# Side-chain replacements in a minibinder against acetyl-CoA carboxylase

The target was acetyl-CoA carboxylase from Paucilactobacillus, possibly a single domain of it. Its binding site comprised several strands, neighboring loops, part of a helix and the C-terminal tail.

Target sequence: MIETVKQASELIIERLDKAFKPKLHHRYQLMVVDNVYDQTYNFFLDIWHQHNRRRSIPLHSVVTYELQFLEQVINQITANTNLTIVYINFHQQRWPLSQRIIYGRTLDVNKQRKS

Starting 66-residue minibinder: MTIEVTPKNSGYGGYYAEIEFDDEKDVDPIAFLTKKDLFIIVVFYDDKSTMTFEYPKPKKVTIEID

In silico complex, binder last:
């Protein structure tokens, strides 16, 4: 069945609440990746602690690959959290509803591969 | 410097990654998994360039960079 904005946002918030236990010397952010390989928007909780160790915990993959749908999901999430959200591989597109530019990082074509 | 990426099962049927690196350097690694178990590691540099590493399955990876 087709996932609704409410279903996606509530699941992400629920998993975020389970994973986000604010701790001394820890940093947290929500990371959203335009996963062109799967044509999904992938959500992660990034956690750093004082040993410069980062974990990227998967929260959900939004399979409705529509930027307006994603914007609505993000709006619901931001109503429930103050975490910084970073965007990966959105190529500075504009949010369809707010018209703001999606600032973030972009995956470049691999120029060299390593094993 | 060395970036060490260790994939771990999340309990949600996916993987998360533990990444060790020197946070005071001007690099920012990320890692994620696709539905076909392609394991992707991207290193962002402060000059906005990137290096992307693709592996056919999740595994522990050590990447040495300057």
């Amino acid at each position: 069945m087709i996932e609704t904005v409410k279903q996606a946002s509530e699941l992400i918030i629920e998993r975020l609440d389970k994973a986000f236990k604010p701790k001394l010397h820890h940093r947290y952010q929500l990371m959203v990746v335009d996963n062109v390989y799967d044509q999904t928007y992938n959500f992660f909780l990034d956690i750093w602690h004082q040993h410069n160790r980062r974990r990227s915990i998967p929260l959900h993959s939004v399979v409705t690959y529509e930027l307006q749908f994603l914007e609505q999901v993000i709006n619901q999430i931001t109503a429930n959290t103050n975490l910084t959200i970073v965007y990966i591989n959105f190529h500075q597109q504009r949010w369809p509803l707010s018209q703001r530019i999606i600032y973030g990082r972009t995956l470049d074509v691999n120029k060299q591969r390593k094993s | 410097m060395t970036i060490e990426v260790t994939p771990k099962n999340s309990g949600y049927g996916g993987y998360y990654a533990e990444i060790e690196f020197d946070d005071e350097k001007d690099v920012d690694p990320i890692a994620f998994l696709t539905k076909k178990d392609l394991f992707i590691i991207v290193v962002f540099y402060d000059d906005k360039s990137t290096m992307t590493f693709e592996y056919p399955k999740p595994k522990k990876v050590t990447i040495e960079i300057d």

Every structure and outcome described here was computed, and none was measured. Each mutant was made from, and compared with, the best design so far, called the template.

## Y16K and D22L

Relative to the template, Y16K with D22L weakened the predicted interaction. Binder Y16 had rested against target P58, while D22 had only grazed target N52. The mutant could not be placed reliably, and neither replacement could be blamed alone.

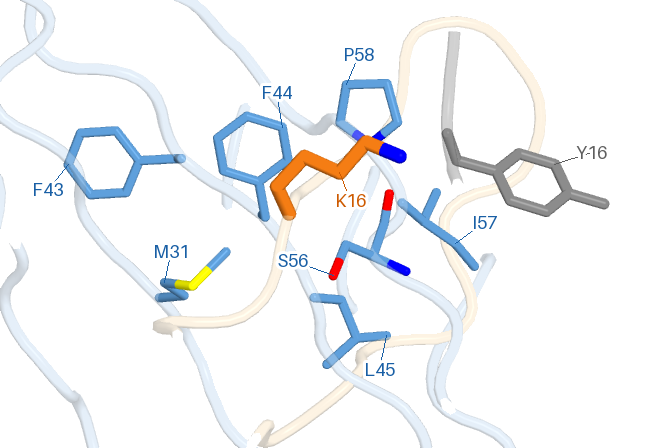
Y16K overlaid on the template pose, with the old side chain gray, the new one orange and target residues, including I57 and P58, blue. The close-ups each come from a single predicted structure, whose polar contacts are dashed; the text goes by what most predictions agree on, which may be fewer bonds.

## E18I

E18I was predicted to be unfavorable for binding. The glutamate, in the binder's second strand, had lain against target R55. No dependable pose emerged, but removing a negative charge beside an arginine was a plausible cause.

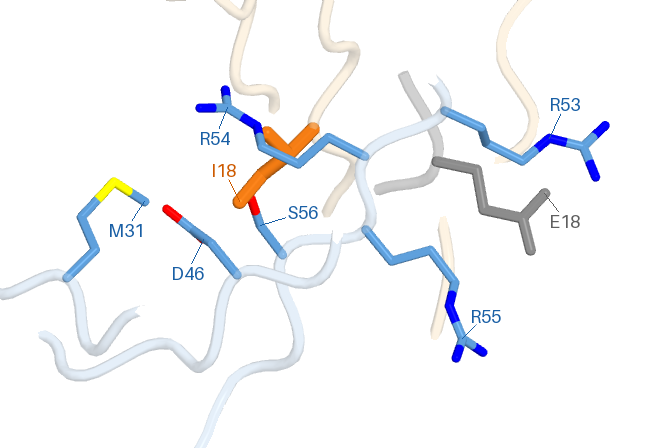
E18I overlaid on the template pose near target R53, R54 and R55.

## Y55N

When Y55N was introduced, the computed verdict was impaired binding. This tyrosine in the binder's fifth strand had no consistent target partner, and the mutant's position was uncertain, so the contacts offered no explanation.

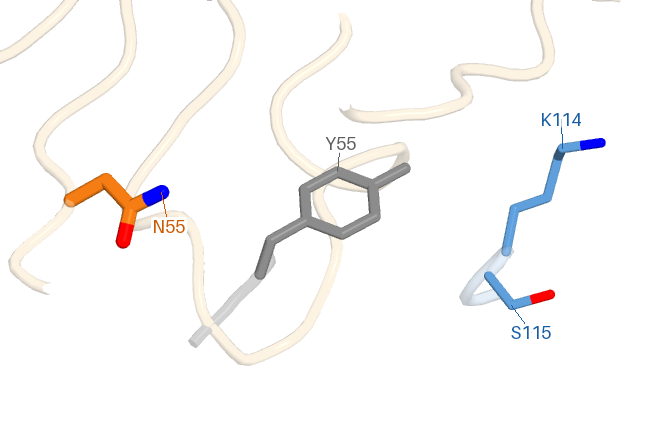
Y55N overlaid on the template pose near target K114 and S115.

## A17L

A17L was modelled as a weaker binder than the template. The alanine had just brushed target S56. Leucine may have fitted poorly there, although no reliable pose was available to show it.

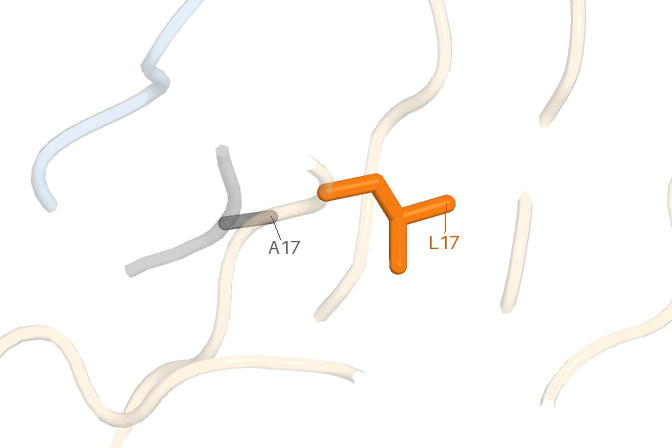
A17L, with no target residue close enough to be drawn.

## D23N

The D23N mutant's engagement with the target was expected to fade. Binder D23, in a loop, had leaned on target N52, and the mutant found no settled pose. Asparagine is close to aspartate in size, which suggested that charge or hydrogen bonding mattered.

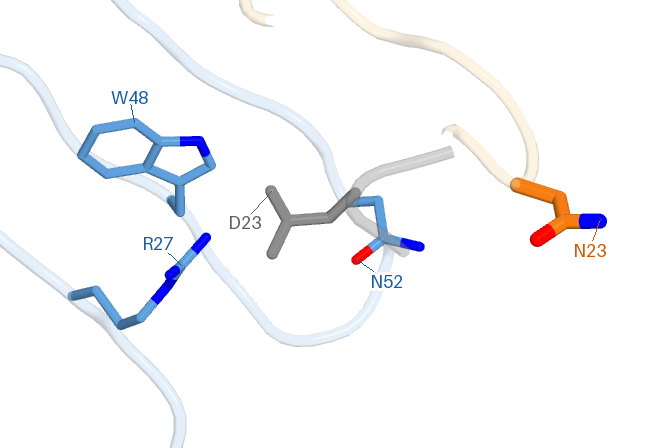
D23N overlaid on the template pose near target R27, W48 and N52.

## I19M and D22E

Together, I19M and D22E strengthened the predicted interaction, and this mutant became the template. Binder I19 had scarcely reached target R54, whereas M19 lay against target S56 and shared a backbone hydrogen bond with it. Binder E22 remained peripheral, near target N52 and R53.

Elsewhere, binder E18 gained a salt bridge to target R55, and binder S49 and T50 engaged target K111. The unbranched methionine may have let the strand settle against the target, but its effect was not separated from that of D22E.

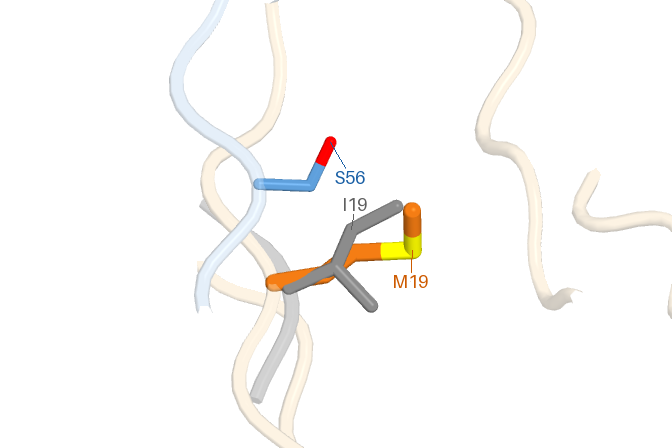
I19M beside target S56, with the old binder overlaid on the new pose.

## M19I, S49E and T50N

The combination of M19I, S49E and T50N was predicted to be highly unfavorable. In the template, M19 had paired with target S56, S49 had hydrogen-bonded to target R113, and T50 had touched target L107 while bonding to the backbone of K111 and R113. The mutant had no trustworthy pose, perhaps because two separate attachments were disturbed at once.

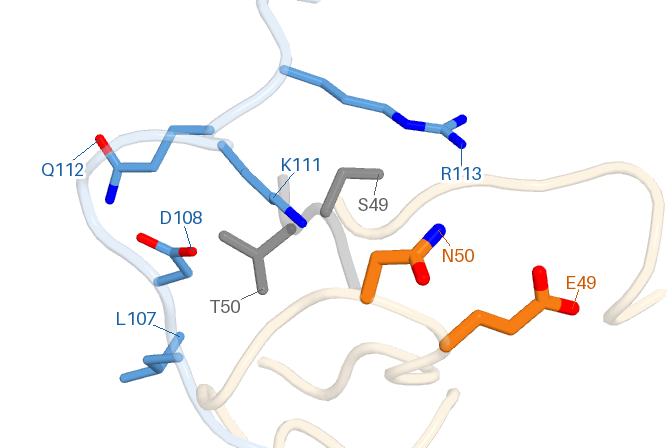
T50N and S49E overlaid on the template pose near target L107, K111 and R113.

## Y12F, A17I and E18D

With Y12F, A17I and E18D, the computed verdict was improved binding, and all three were carried forward. Binder position 12 lost its hydroxyl, its hydrogen bond to target E3 and its contact with target H60. The shorter D18 kept the salt bridge to target R55.

The pose shifted, and with it the strand pairing. Binder I17 took over the backbone bond to target S56 from M19, while M19 took over the bond to target R54 from F21. Binder Y16 moved from target P58 to R55 and I57. Beta-branched isoleucine favors strands and may have suited position 17 better than leucine had, though it was not tested alone.

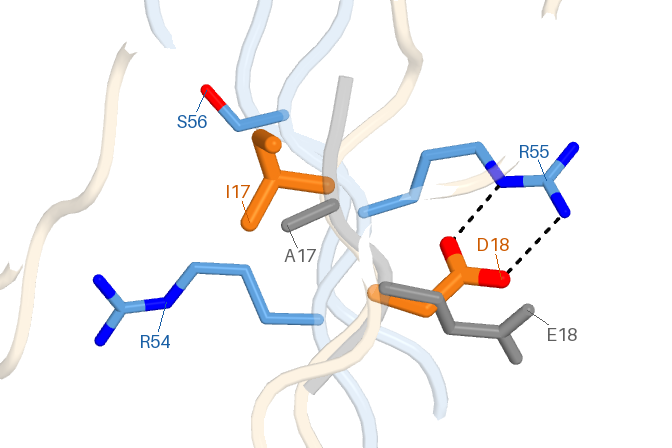
E18D and A17I near target R54, R55 and S56, with the old binder overlaid on the new pose.

## K48G

K48G was modelled as a much weaker binder than the template. The lysine had made no lasting target contact, and the glycine only skimmed target K111. Binder F12 gained contact with target R15, while binder E54 stopped packing against target Y37. These small changes hardly explained the loss, but glycine may have loosened the fifth strand.

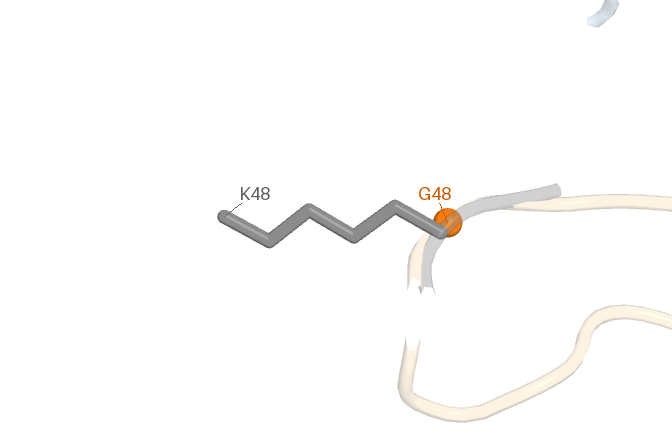
K48G, with no target residue near enough to appear.

## I17V, L38M and E54V

Engagement was expected to fade with I17V, L38M and E54V. Binder V17 retained the backbone bond to target S56, and M38 met target Y37 as leucine had. Binder V54, however, lost the glutamate's hydrogen bond and most of its packing with Y37. This was the clearest contact change, although the other replacements could have contributed.

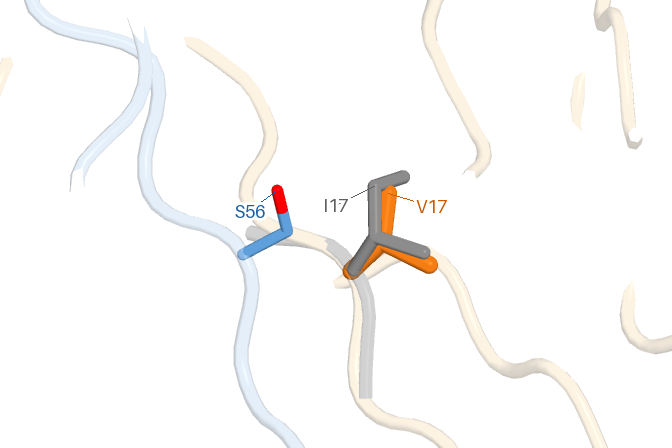
I17V beside target S56.

## Y55W

Relative to the template, Y55W made the predicted interaction much weaker. Binder Y55 had by now acquired a hydrogen bond to target S115. Tryptophan is bulkier and lacks the hydroxyl, which may explain why the mutant could not be positioned with confidence.

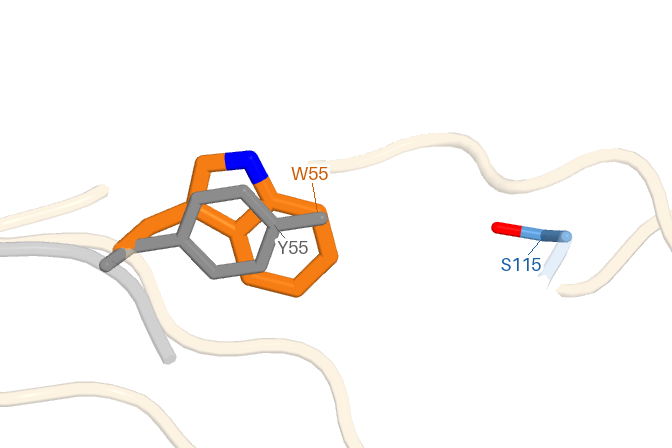
Y55W beside target S115.

## S49A

S49A was predicted to be strongly unfavorable. Binder S49 had no stable target contact in this template, and the mutant's pose was unresolved, leaving the result unexplained. Its earlier hydrogen bond to target R113 only hinted at a role for the hydroxyl.

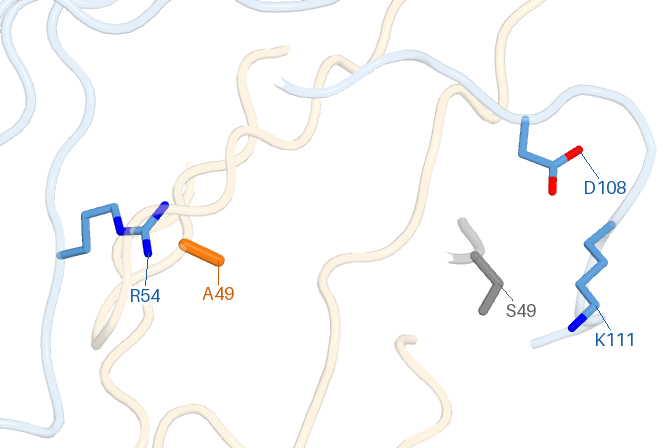
S49A overlaid on the template pose near target R54, D108 and K111.

## D18Q, M51L and T62H

When D18Q, M51L and T62H were introduced, the computed verdict was severe impairment. Binder D18 had formed a salt bridge with target R55, M51 had lain along target K111 and R113, and T62 had made only glancing contact with target S115. No reliable pose remained. Loss of the acid, as in E18I, was one possible cause.

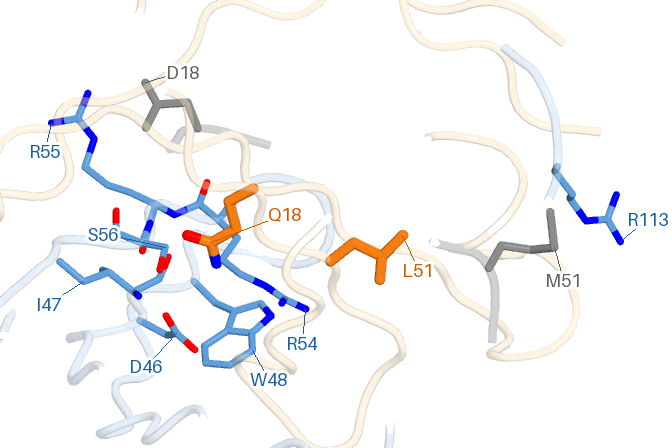
D18Q and M51L overlaid on the template pose near target R55 and R113.

## D28P and D66E

The mutant carrying D28P and D66E was modelled as a stronger binder and became the template. Proline gave up the salt bridges that binder D28 had made from its loop to target R54 and R105. At the binder's C-terminus, the longer E66 formed a salt bridge with target R113, where aspartate had lacked a steady partner.

The pose shifted again. Binder F21 gained contact with target R53 and E24 with target H51, and I30 replaced P29 in bonding to target R54. Binder I30 and F32 left target M31 and N35, respectively. A stiffer loop, the new ion pair or both may have outweighed the losses.

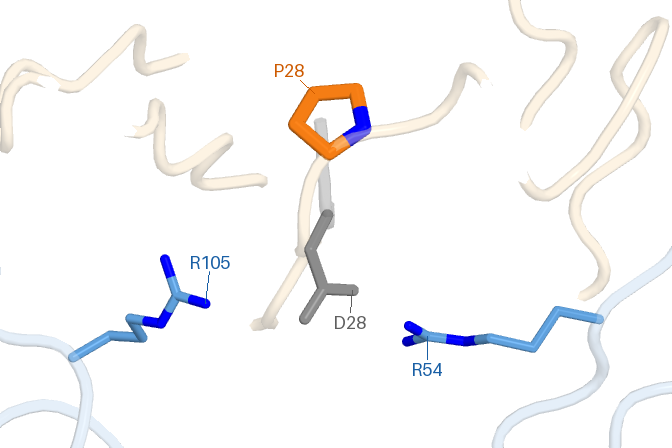
D28P near target R54 and R105.

## I17W and E22Q

With I17W and E22Q, engagement was expected to fall sharply. Binder I17 had both packed against target S56 and bonded to its backbone, while E22 had merely brushed target H51 and N52. The mutant's placement was uncertain, but a large indole might have obstructed the strand pairing.

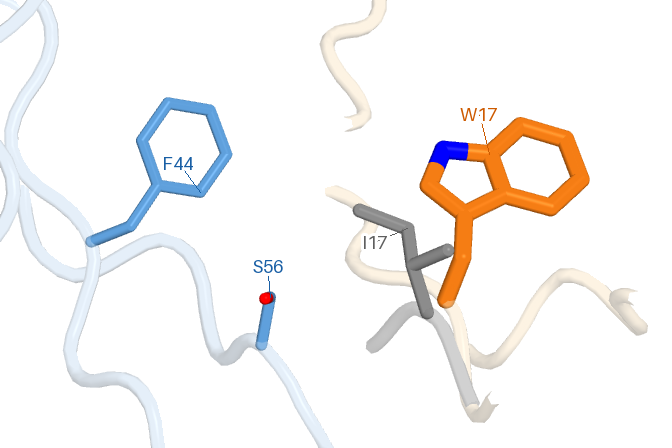
I17W overlaid on the template pose near target F44 and S56.

## F21W

F21W greatly weakened the predicted interaction. Binder F21 had nestled along target H51 through R54, with a backbone bond to N52. No convincing pose was found with tryptophan, suggesting little room for a larger ring.

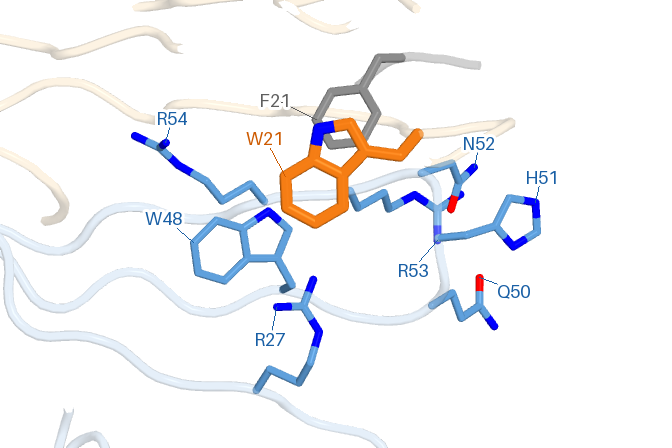
F21W overlaid on the template pose near target W48 and H51 through R54.

## M19I and F44Q

M19I with F44Q was predicted to be very unfavorable. Binder M19 had paired with target R54, and binder F44, in the fourth strand, had covered target I88, R105 and T106. The mutant lacked a dependable pose. Polar glutamine may have replaced the ring poorly, but M19I had also appeared in an earlier large loss.

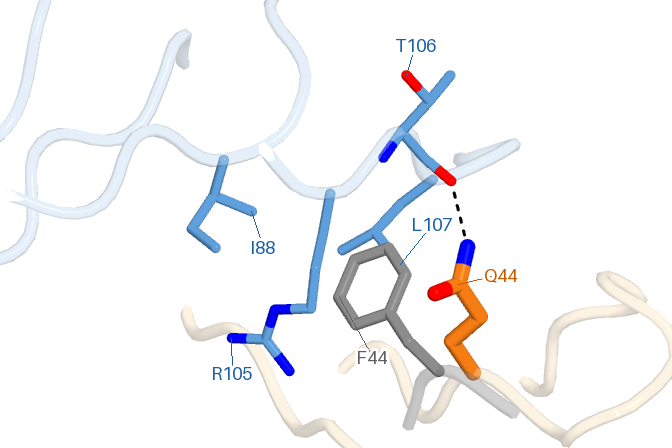
F44Q near target I88, R105, T106 and L107.

## F21W, F44Q and E54K

For F21W, F44Q and E54K together, the computed verdict was severely impaired binding. Both binder phenylalanines had been packed against the target, whereas binder E54 no longer had a regular partner. The mutant could not be placed reliably. Since F21W alone had caused a large loss, little could be inferred about the other two.

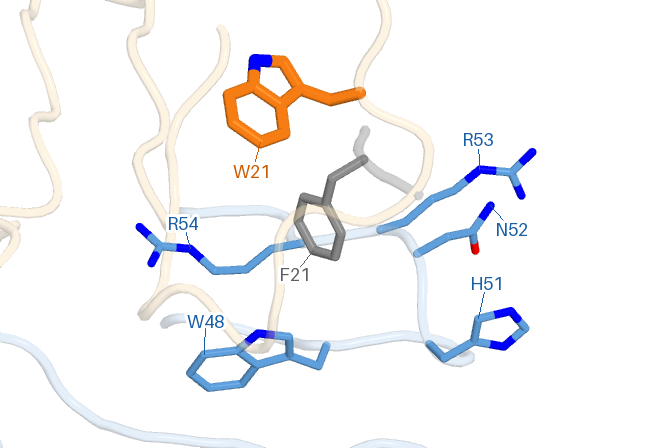
F21W overlaid on the template pose near target H51, N52, R53 and R54.

## Y16E

Y16E was modelled as a much stronger binder than the template and was retained. Glutamate kept the tyrosine's contacts with target R55 and I57 and added a salt bridge to R55. Binder S10 and F12 gained contacts with target P58 and K18, respectively, although binder K8 came close to the like-charged target R53. Charge pairing without loss of packing probably explained the gain. The earlier Y16K result was consistent with this reading, though it involved another pose and a second replacement.

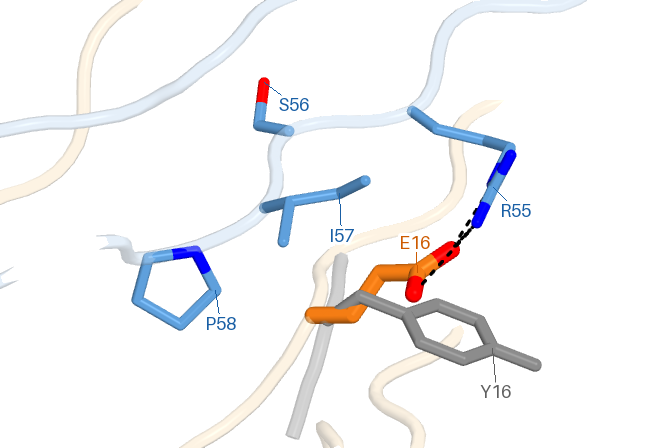
Y16E near target R55, S56, I57 and P58.

## The final design and what the target wants

The Y16E mutant was the best design overall, with far better predicted binding than the start. It carried Y12F, Y16E, A17I, E18D, I19M, D22E, D28P and D66E.

Final sequence: MTIEVTPKNSGFGGYEIDMEFEDEKDVPPIAFLTKKDLFIIVVFYDDKSTMTFEYPKPKKVTIEIE

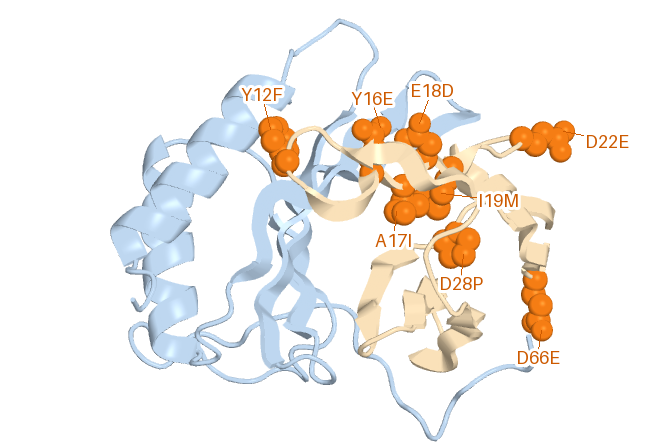
The final complex, with the target pale blue, the binder pale orange and the side chains that differ from the start as orange spheres.

The predictions favored a binder strand that paired with the target's arginine-rich strand and offered it acidic side chains. Binder I17, M19 and F21 bonded to the backbone of target S56, R54 and N52, while binder E16 and D18 formed salt bridges with target R55 and R53. The preferred pattern was acids at 16 and 18, isoleucine at 17, methionine at 19 and phenylalanine at 21. Of the retained replacements, only Y16E was tested alone.

A second attachment held the target's basic tail. There the models favored an aromatic ring at binder 44, against target I88 and R105, and small hydroxyl-bearing residues at binder 49 and 50, beside target K111 and R113. Acids at binder 46, 47 and 66 paired with target R105 or R113. Between the two attachments, the nonpolar binder residues A31, F32, L33 and I40 covered target M31, V33, Y37 and F44, although these positions were never varied.

The predictions argued against removing the acid at binder 18 or the hydroxyl at 49, placing tryptophan at 21 or 55, and introducing glycine at 48. They also counseled care throughout the binder's fifth strand, where even residues without a steady target contact were costly to replace.